Target, acetolactate synthase from Phycisphaerae: MEQVLPPSTASGAGFEATRVRQFTVFLENRVGRLMALLRALEETDQRIYGLSIEESADAALVRVIVSDPDAAKPFLKQKGFSLSVTEVLCLELPREAKHPLQAICSCLLSGELNLHYTYPMHQGPTGPAIVVYVDDPTLAARILINRGFRILSEGDLRVNSPDGPDDFEPPDETE

Starting minibinder: DDLAEAIEFLRKRHIRWAREDGARNGDSEEAVQARISYDDESLKLASSGNTIENLYDFYDRVLRR

This is the structural model for those sequences.
């Protein structure tokens, strides 16, 4: 009955807990579309940990990582946003890293993995952080951890990083 | 759908979050300002972050402090 836990790639979290959900939101070329998305996320009290915007002639593709994707997803859909969910890796970089993005790319290449895209995110719990999207996130996570990179879970972004005020309130019955 | 407006919107939120977290954690003003500076720079790369050379420069710089 008990499921086999995936290999640990973060502070005791299971393997699937190290994948972070990224919303990929398709915005038609209309004035105010991006701001409407941000206001909708604010209405659900989301913190935005990462943002990447790619514009084309026909649309904008917005990649965003939020603090509570379970709450945000149904609300964004209710507001009429066209979105998909992509699982990405969030890496917190060691402070002494020399050429860390080059090391990440070299690591992934050694595993014959393609880095499809990467973009910055806000500072992680102990230092700078980056988003990477690769072919095989399971393999990528193993290789990266073996090279000394920390893979951040959704919990690390929200709970173990004291970015959420509720995490520091004394427990009480009103929650 | 002005990218600059969106970046400014988020910059203000990132500053607030950095100060809230800093107060909670007892961070020095220098540490809070360093986080604000890092978050501001990372956010400005949101629309130009697809050039790998800019990202190499950014991370090489922020980890060499």
């Amino acid at each position: 009955m008990e499921q086999v836990l995936p290999p640990s790639t973060a502070s005791g979290a299971g393997f699937e807990a190290t994948r972070v959900r990224q919303f990929t939101v398709f915005l038609e070329n209309r004035v105010g579309r991006l701001m409407a998305l941000l206001r909708a996320l604010e209405e659900t009290d989301q913190r935005i940990y990462g943002l990447s915007i790619e514009e084309s002639a026909d649309a904008a593709l917005v990649r965003v990582i939020v603090s509570d994707p379970d709450a945000a997803k149904p609300f964004l859909k209710q507001k009429g946003f066209s979105l998909s969910v992509t699982e990405v890796l969030c890496l917190e970089l060691p402070r002494e890293a020399k050429h860390p993005l080059q090391a990440i790319c070299s690591c992934l290449l050694s595993g014959e993995l393609n880095l499809h895209y990467t973009y910055p995110m806000h500072q992680g719990p102990t230092g700078p952080a980056i988003v990477v999207y690769v072919d095989d996130p399971t393999l990528a996570a193993r290789i990266l951890i073996n090279r000394g990179f920390r893979i951040l879970s959704e919990g690390d972004l929200r709970v173990n990083s004291p970015d959420g005020p509720d995490d520091f309130e004394p427990p009480d019955e009103t929650e | 759908d002005d990218l600059a407006e969106a970046i400014e919107f988020l910059r203000k939120r990132h500053i607030r979050w950095a100060r809230e977290d800093g107060a909670r954690n007892g961070d020095s003003e220098e540490a809070v300002q360093a986080r604000i500076s890092y978050d501001d720079e990372s956010l400005k790369l949101a629309s130009s972050g697809n050039t790998i050379e800019n990202l190499y420069d950014f991370y090489d710089r922020v980890l060499r402090r």

All structures were modeled, so every effect on binding is a prediction rather than a measurement.

## Step 1: p.Asp21Ser and p.Tyr56Phe

Binder Asp21 (helix 1) formed a salt bridge with target Arg47, and Tyr56 (helix 3) lay against target Leu101 and Gln102. Our calculations indicated that these swaps disfavored complex formation relative to the starting design, which remained the current lead. Phe56 kept its partners, but Ser21 and binder Glu20 both lost Arg47, suggesting that this charge pairing mattered.

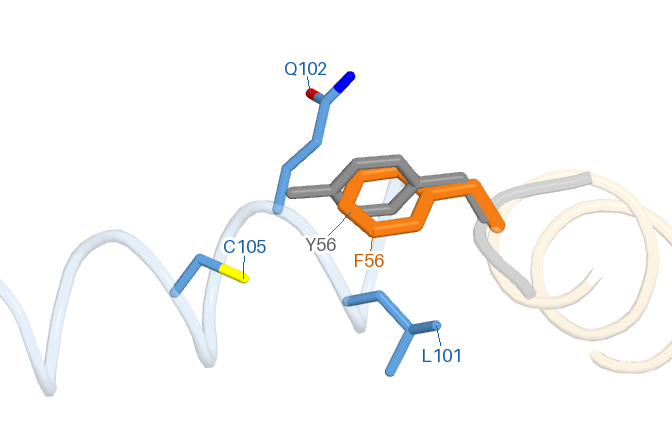
The p.Tyr56Phe swap (old side chain gray, new orange) near target Leu101, Gln102 and Cys105 (blue). These views use one predicted model apiece and draw its polar contacts as dashes; a bond that most other predictions lack is treated as absent in the text.

## Step 2: p.Asp1Asn and p.Arg24Val

Binder Asp1 had no lasting contact, while Arg24 (helix 1) hydrogen-bonded to the backbone of target Pro162 near the like-charged Arg47. On this prediction, the swaps would make binding about the same, so neither was kept. Neither new residue engaged the target; relief of repulsion may have offset the lost bond.

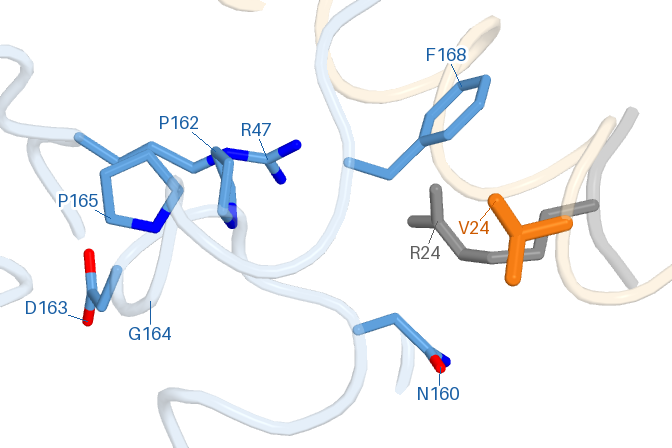
The p.Arg24Val swap near target Arg47, Asn160 and Pro162.

## Step 3: p.Ser42Val and p.Tyr59Phe

Binder Ser42 (helix 2) touched target Pro120. Tyr59 (helix 3) sat among target Leu93, Pro120, Pro128, Ala129 and Ile130, hydrogen-bonding to the Ala129 backbone. Versus the current lead, the variant was predicted to bind better, and both swaps were carried forward. Val42 added target Met121 and His122, while Phe59 gave up the bond and met Leu93, Pro100 and Ile130. Shedding hydroxyls may have suited this largely nonpolar surface, though neither swap was tested alone.

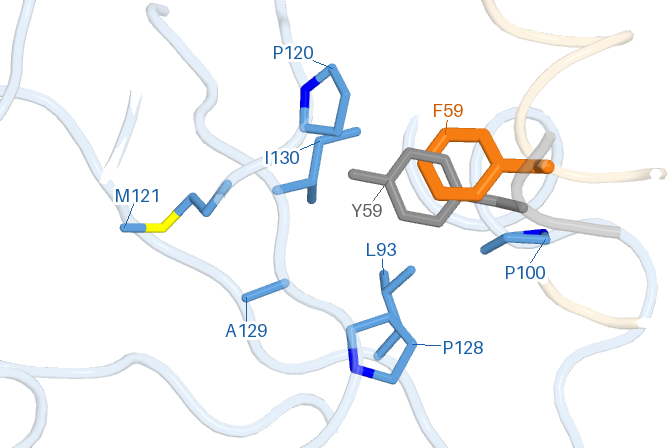
The p.Tyr59Phe swap near target Leu93, Pro100, Ala129 and Ile130.

## Step 4: p.Val42Trp and p.Phe58Tyr

Binder Val42 rested on target Pro120, Met121 and His122, and Phe58 (helix 3) on Pro120. This variant was probably a weaker binder than the current lead, by calculation, and was dropped. Tyr58 retained Pro120, and Trp42 spread to target Tyr49, Gly50 and Leu51. Its bulk may have shifted the helices, since binder His14 lost a hydrogen bond to target His122.

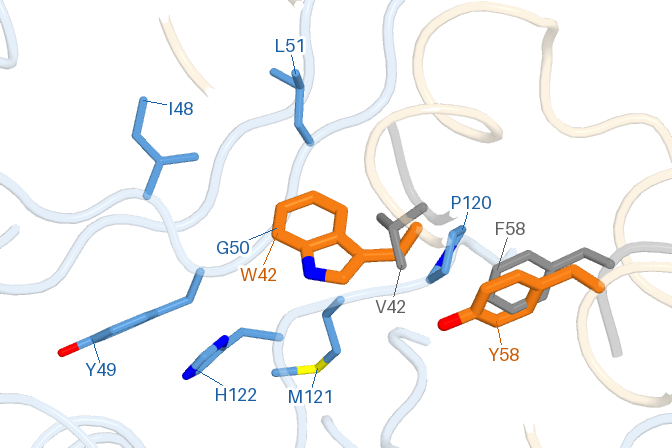
The p.Val42Trp and p.Phe58Tyr swaps near target residues 48–51 and 120–122.

## Step 5: p.Leu10Pro and p.Asp39Asn

Binder Leu10 (helix 1) contacted target Leu38, and Asp39 (helix 2) hydrogen-bonded to target His122. With these swaps in place, the modeled binder appeared to underperform the current lead, which stood. Both contacts survived, and Asn39 also bonded to the target's Gln123 backbone. Proline may have distorted helix 1, whose Phe9 lost target Leu38.

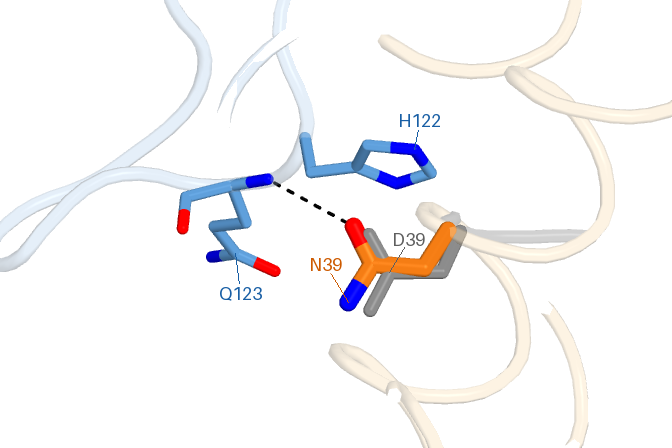
The p.Asp39Asn swap near target His122 and Gln123.

## Step 6: p.Trp17Ile and p.Tyr56His

Binder Trp17 (helix 1) leaned on target Arg47, and Tyr56 on target Leu101 and Gln102. For this variant, predicted affinity declined, and it was discarded. Ile17 still reached Arg47, but His56 made no lasting contact and binder Glu20 lost its salt bridge. Reduced coverage at either site could have been responsible.

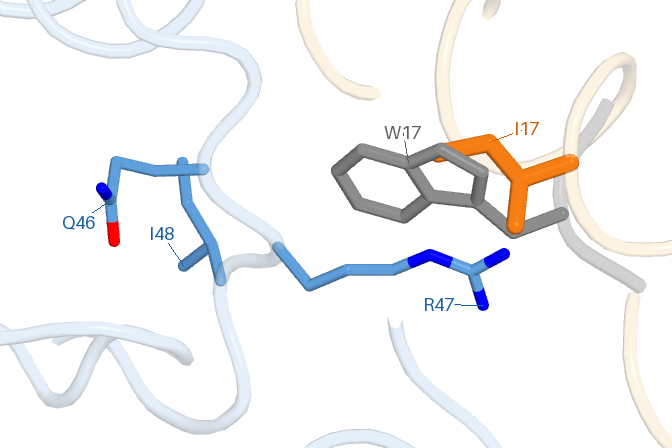
The p.Trp17Ile swap near target Gln46, Arg47 and Ile48.

## Step 7: p.Ala6Arg and p.Leu55Phe

Binder Ala6 (helix 1) touched target Leu34, and Leu55 (helix 3) touched target Leu101. Our calculations indicated that the swaps were roughly neutral toward complex formation, leaving the current lead unchanged. Arg6 paired with target Glu42 but approached the like-charged Arg39, and Phe55 extended to target residues 118–120. Repulsion and lost contacts at binder Asp2 and Glu5 may have canceled the gains.

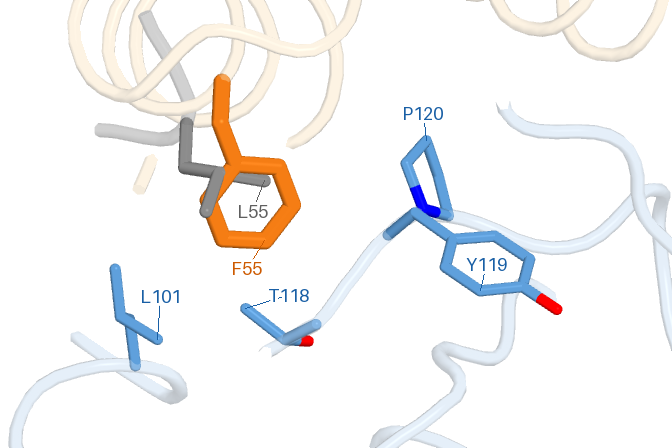
The p.Leu55Phe swap near target Leu101, Thr118, Tyr119 and Pro120.

## Step 8: p.Asp21Ala and p.Val42Ala

Binder Asp21 paired with target Arg47, while Val42 covered target residues 120–122. On this prediction, the swaps would make binding much weaker, and they were rejected. Ala21 could form no salt bridge, and Ala42 no longer reached target Met121. Losing charge pairing and nonpolar packing together plausibly explained the large drop.

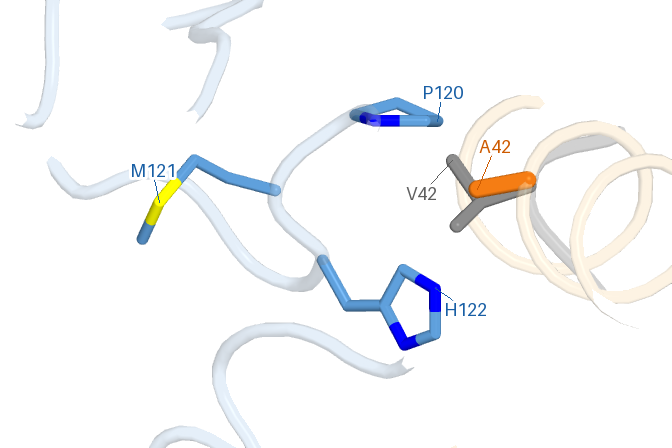
The p.Val42Ala swap near target Pro120, Met121 and His122.

## Step 9: p.Arg13Glu and p.Arg35Tyr

Binder Arg13 (helix 1) formed a salt bridge with target Glu42, and Arg35 (helix 2) sat near target Arg47. The variant was computed to bind worse than the current lead and was set aside. Tyr35 removed a like-charge pairing and touched target Gln123, but Glu13 faced Glu42, likely turning attraction into repulsion.

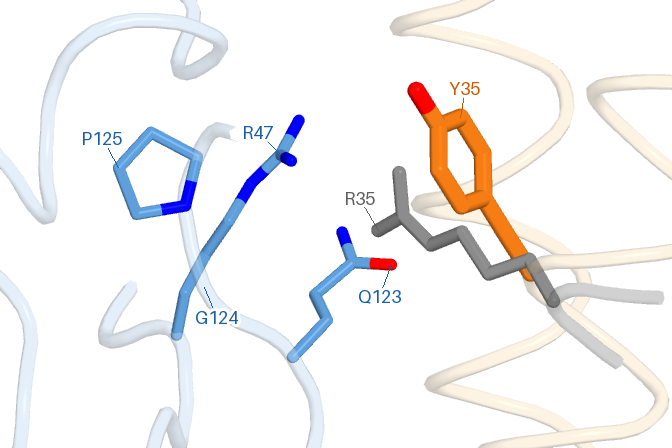
The p.Arg35Tyr swap near target Arg47 and Gln123.

## Step 10: p.Glu5Tyr and p.Arg13Tyr

Binder Glu5 (helix 1) touched target Met35 and paired with Arg39; Arg13 paired with target Glu42. Versus the current lead, this was probably the weaker binder in the models, and it was not retained. Tyr5 kept Met35, while Tyr13 met target Glu42 and Ile48 and bonded to the Gln46 backbone. These contacts apparently could not replace the salt bridges.

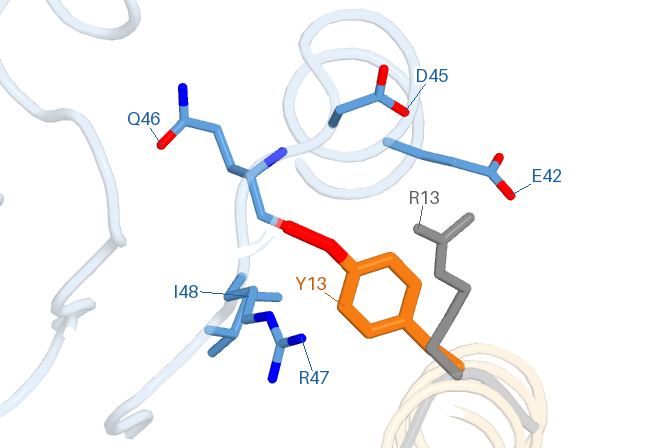
The p.Arg13Tyr swap near target Glu42, Gln46 and Ile48.

## Step 11: p.Ala46Val and p.Tyr56Glu

Binder Ala46 (helix 2) grazed target Leu51 and Ile53, and Tyr56 lay against target Leu101 and Gln102. With both swaps, the modeled binder appeared to match the current lead, which was kept. Val46 settled onto Leu51 and Ile53, and Glu56 hydrogen-bonded to the Leu101 and Gln102 backbone. Losses at binder Asp2 and Phe58 may have balanced these additions.

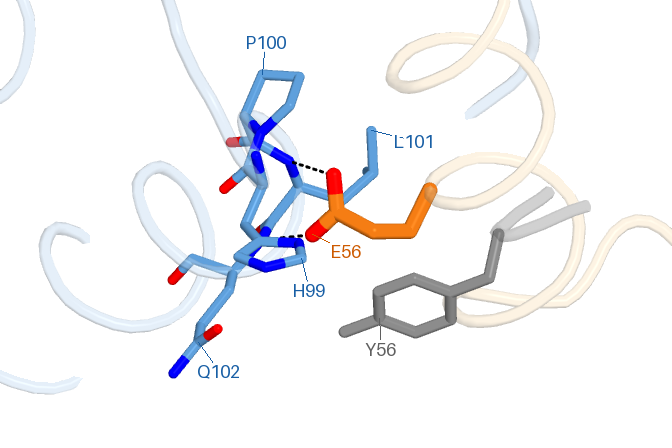
The p.Tyr56Glu swap near target His99, Pro100, Leu101 and Gln102.

## Step 12: p.Phe9Ala and p.Phe58Gln

Binder Phe9 (helix 1) covered target Met35, Leu38 and Glu42, while Phe58 touched target Pro120. Predicted affinity declined sharply, and the variant was discarded. Ala9 retained only Met35, and Gln58 lost contact. Removing the rings probably left nonpolar surface uncovered and may also have loosened the binder's core.

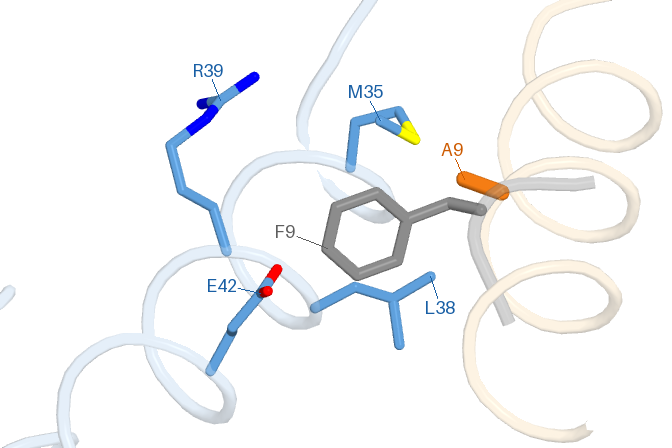
The p.Phe9Ala swap near target Met35, Leu38 and Glu42.

## Step 13: p.Leu3Val and p.Leu43Glu

Binder Leu3 (helix 1) brushed target Leu34 and Ile53, and Leu43 (helix 2) rested on target His122. Our calculations indicated that the swaps disfavored complex formation, so neither was kept. Val3 met target Ile53 and Glu55, and Glu43 stayed against His122. These contacts offered no clear explanation, although binder His14 lost its bond to His122.

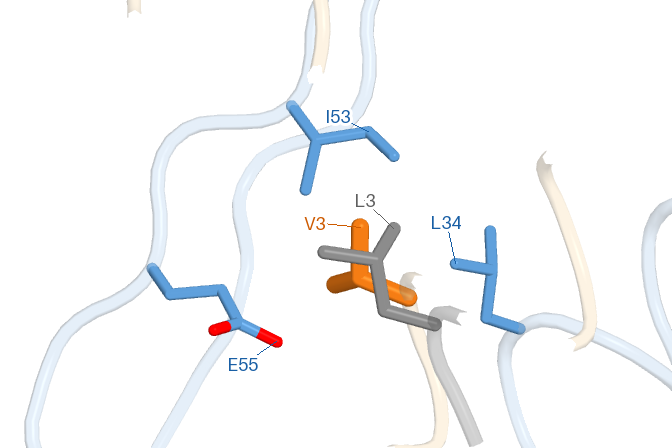
The p.Leu3Val swap near target Leu34, Ile53 and Glu55.

## Step 14: p.Tyr56Glu and p.Asp60Ile

Binder Tyr56 contacted target Leu101 and Gln102, whereas Asp60 (helix 3) had no lasting partner. On this prediction, the swaps would make binding stronger, and the variant became the current lead. Glu56 bonded to the Leu101 and Gln102 backbone, where a carboxylate could cap the start of a target helix. Ile60 only skimmed target residues 98–100. Since Glu56 brought no net gain in step 11, removing the neighboring negative charge may have contributed.

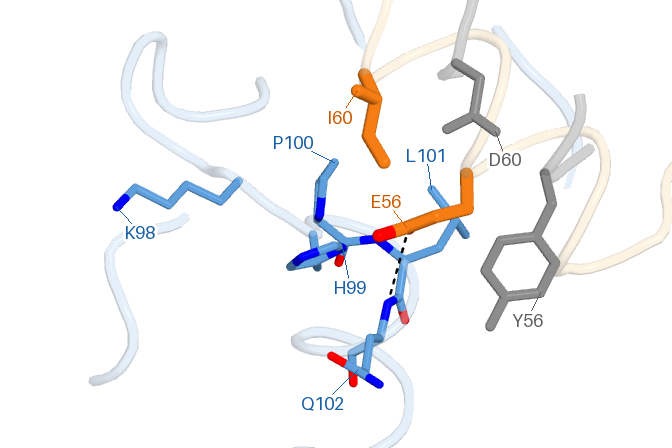
The p.Tyr56Glu and p.Asp60Ile swaps near target residues 98–102.

## Step 15: p.Asp2Glu and p.Arg13Lys

Binder Asp2 (helix 1) lightly contacted the target around Gly32, and Arg13 paired with target Glu42. Versus the current lead, the variant was predicted to bind about equally well and was not adopted. The longer Glu2 hydrogen-bonded to the backbone of target residues 32–35, without evident benefit. Lys13 preserved the salt bridge, suggesting that either positive side chain could serve.

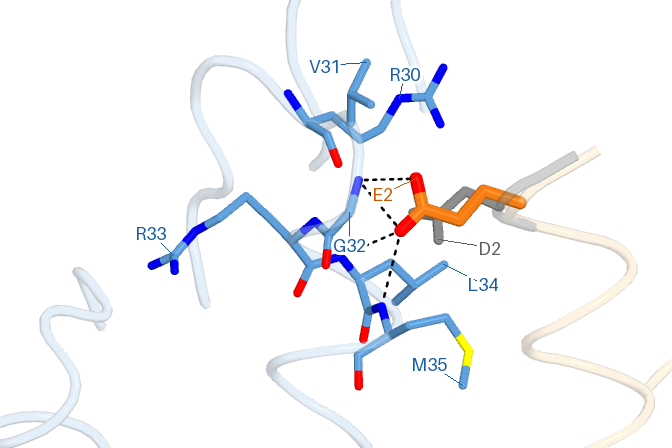
The p.Asp2Glu swap near target Gly32, Arg33, Leu34 and Met35.

## Step 16: p.Asp2Glu and p.Arg24Glu

Binder Asp2 sat loosely near target Gly32; Arg24, still near target Arg47, touched Pro162 and bonded to the Asn160 backbone. By calculation, this variant was probably as good a binder as the current lead, which stood. Glu2 regained the same backbone bonds, while Glu24 merely brushed Asn160. As in step 2, Arg24 seemed dispensable.

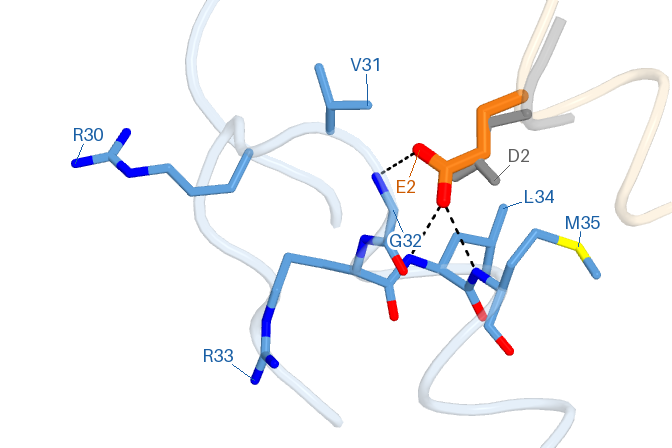
The p.Asp2Glu swap beside target residues 30–35.

## Step 17: p.Asn25Tyr and p.Val42Met

Binder Asn25 (helix 1) grazed target Asn160, and Val42 covered target residues 120–122. With these swaps, the modeled binder appeared to underperform the current lead and was dropped. Tyr25 reached target Pro125 and the Val159 backbone. Met42 kept valine's partners, but binder His14 and Leu43 lost target His122, perhaps crowded by the longer side chain.

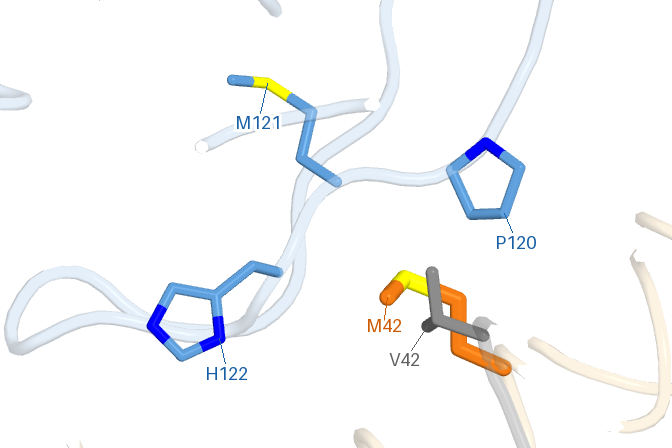
The p.Val42Met swap near target Pro120, Met121 and His122.

## Step 18: p.Asp2Glu and p.Glu56Trp

Binder Asp2 skimmed the target around Gly32, and Glu56 bonded to the backbone of target Leu101 and Gln102. Predicted affinity declined, so the current lead stood. Glu2 behaved as before, but Trp56 only lay against Gln102, and binder Ile52 lost target Leu101. With Glu2 tolerated earlier, replacing the carboxylate at position 56 was the likelier cause.

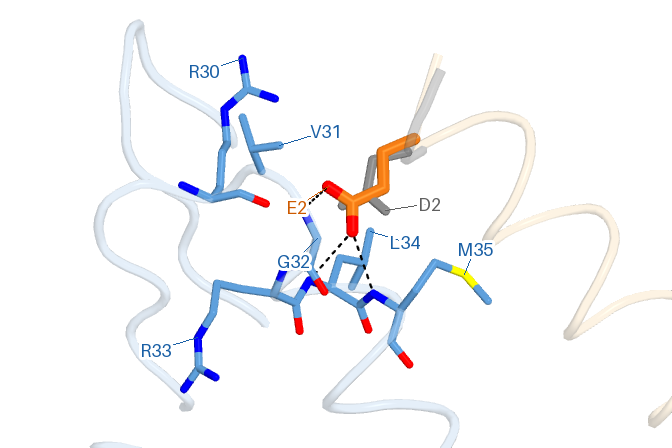
The p.Asp2Glu swap near target Gly32, Leu34 and Met35.

## Step 19: p.Arg13Asn and p.Glu56Trp

Binder Arg13 paired with target Glu42, and Glu56 held the backbone of target Leu101 and Gln102. Our calculations indicated that the swaps strongly disfavored complex formation, and they were rejected. Asn13 scarcely reached Glu42, while Trp56 touched target His99 and Gln102 without the backbone bonds. Losing polar anchors on separate helices probably compounded the cost.

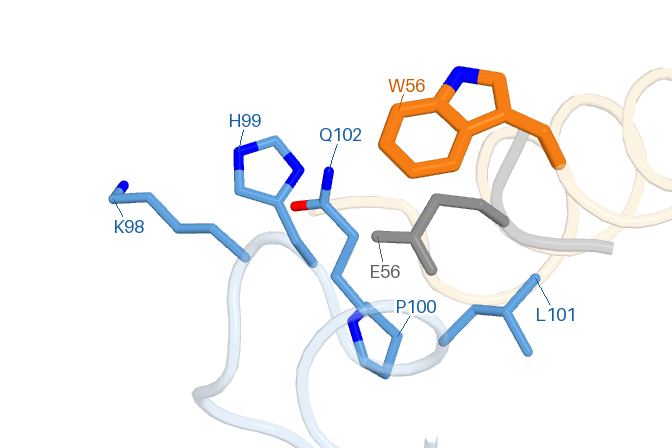
The p.Glu56Trp swap near target His99, Leu101 and Gln102.

## Final design and target preferences

The best design overall came from step 14 and carried p.Ser42Val, p.Tyr56Glu, p.Tyr59Phe and p.Asp60Ile. It was predicted to bind better than the starting design, with a confidently modeled interface.

Final sequence: DDLAEAIEFLRKRHIRWAREDGARNGDSEEAVQARISYDDEVLKLASSGNTIENLEDFFIRVLRR

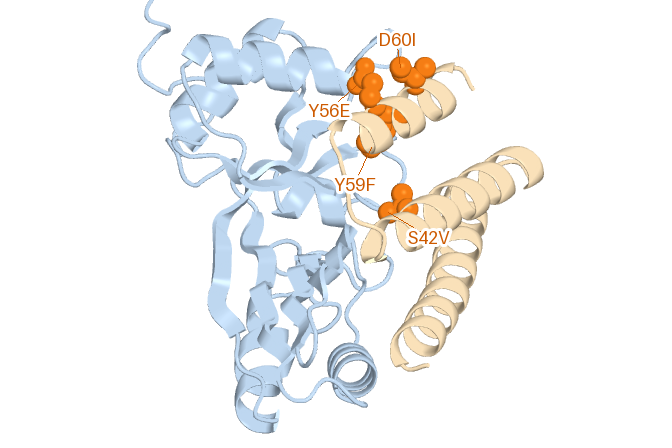
The final complex, with the target pale blue, the binder pale orange and side chains that differ from the start as orange spheres.

Because swaps came in pairs, preferences at single positions remained inferences. On binder helix 1, the predictions favored an aromatic residue at 9 over target Met35 and Leu38, a positive residue at 13 facing target Glu42, and acidic residues at 5 and at 20–21 facing target Arg39 and Arg47, respectively. On helix 2, they favored a compact nonpolar valine at 42 against target residues 120–122. On helix 3, they favored phenylalanine at 59 near target Leu93 and Ile130, and glutamate at 56, together with isoleucine at 60, beside the target's Leu101–Gln102 backbone. Binder positions 1, 2 and 24 tolerated the changes tried.

The predictions argued against breaking the salt bridges at binder positions 13 and 21, putting proline within helix 1, removing the rings at 9 and 58 together, placing tryptophan at 56, or replacing Val42 with alanine, methionine or tryptophan. Additional contacts alone did not reliably improve predicted binding.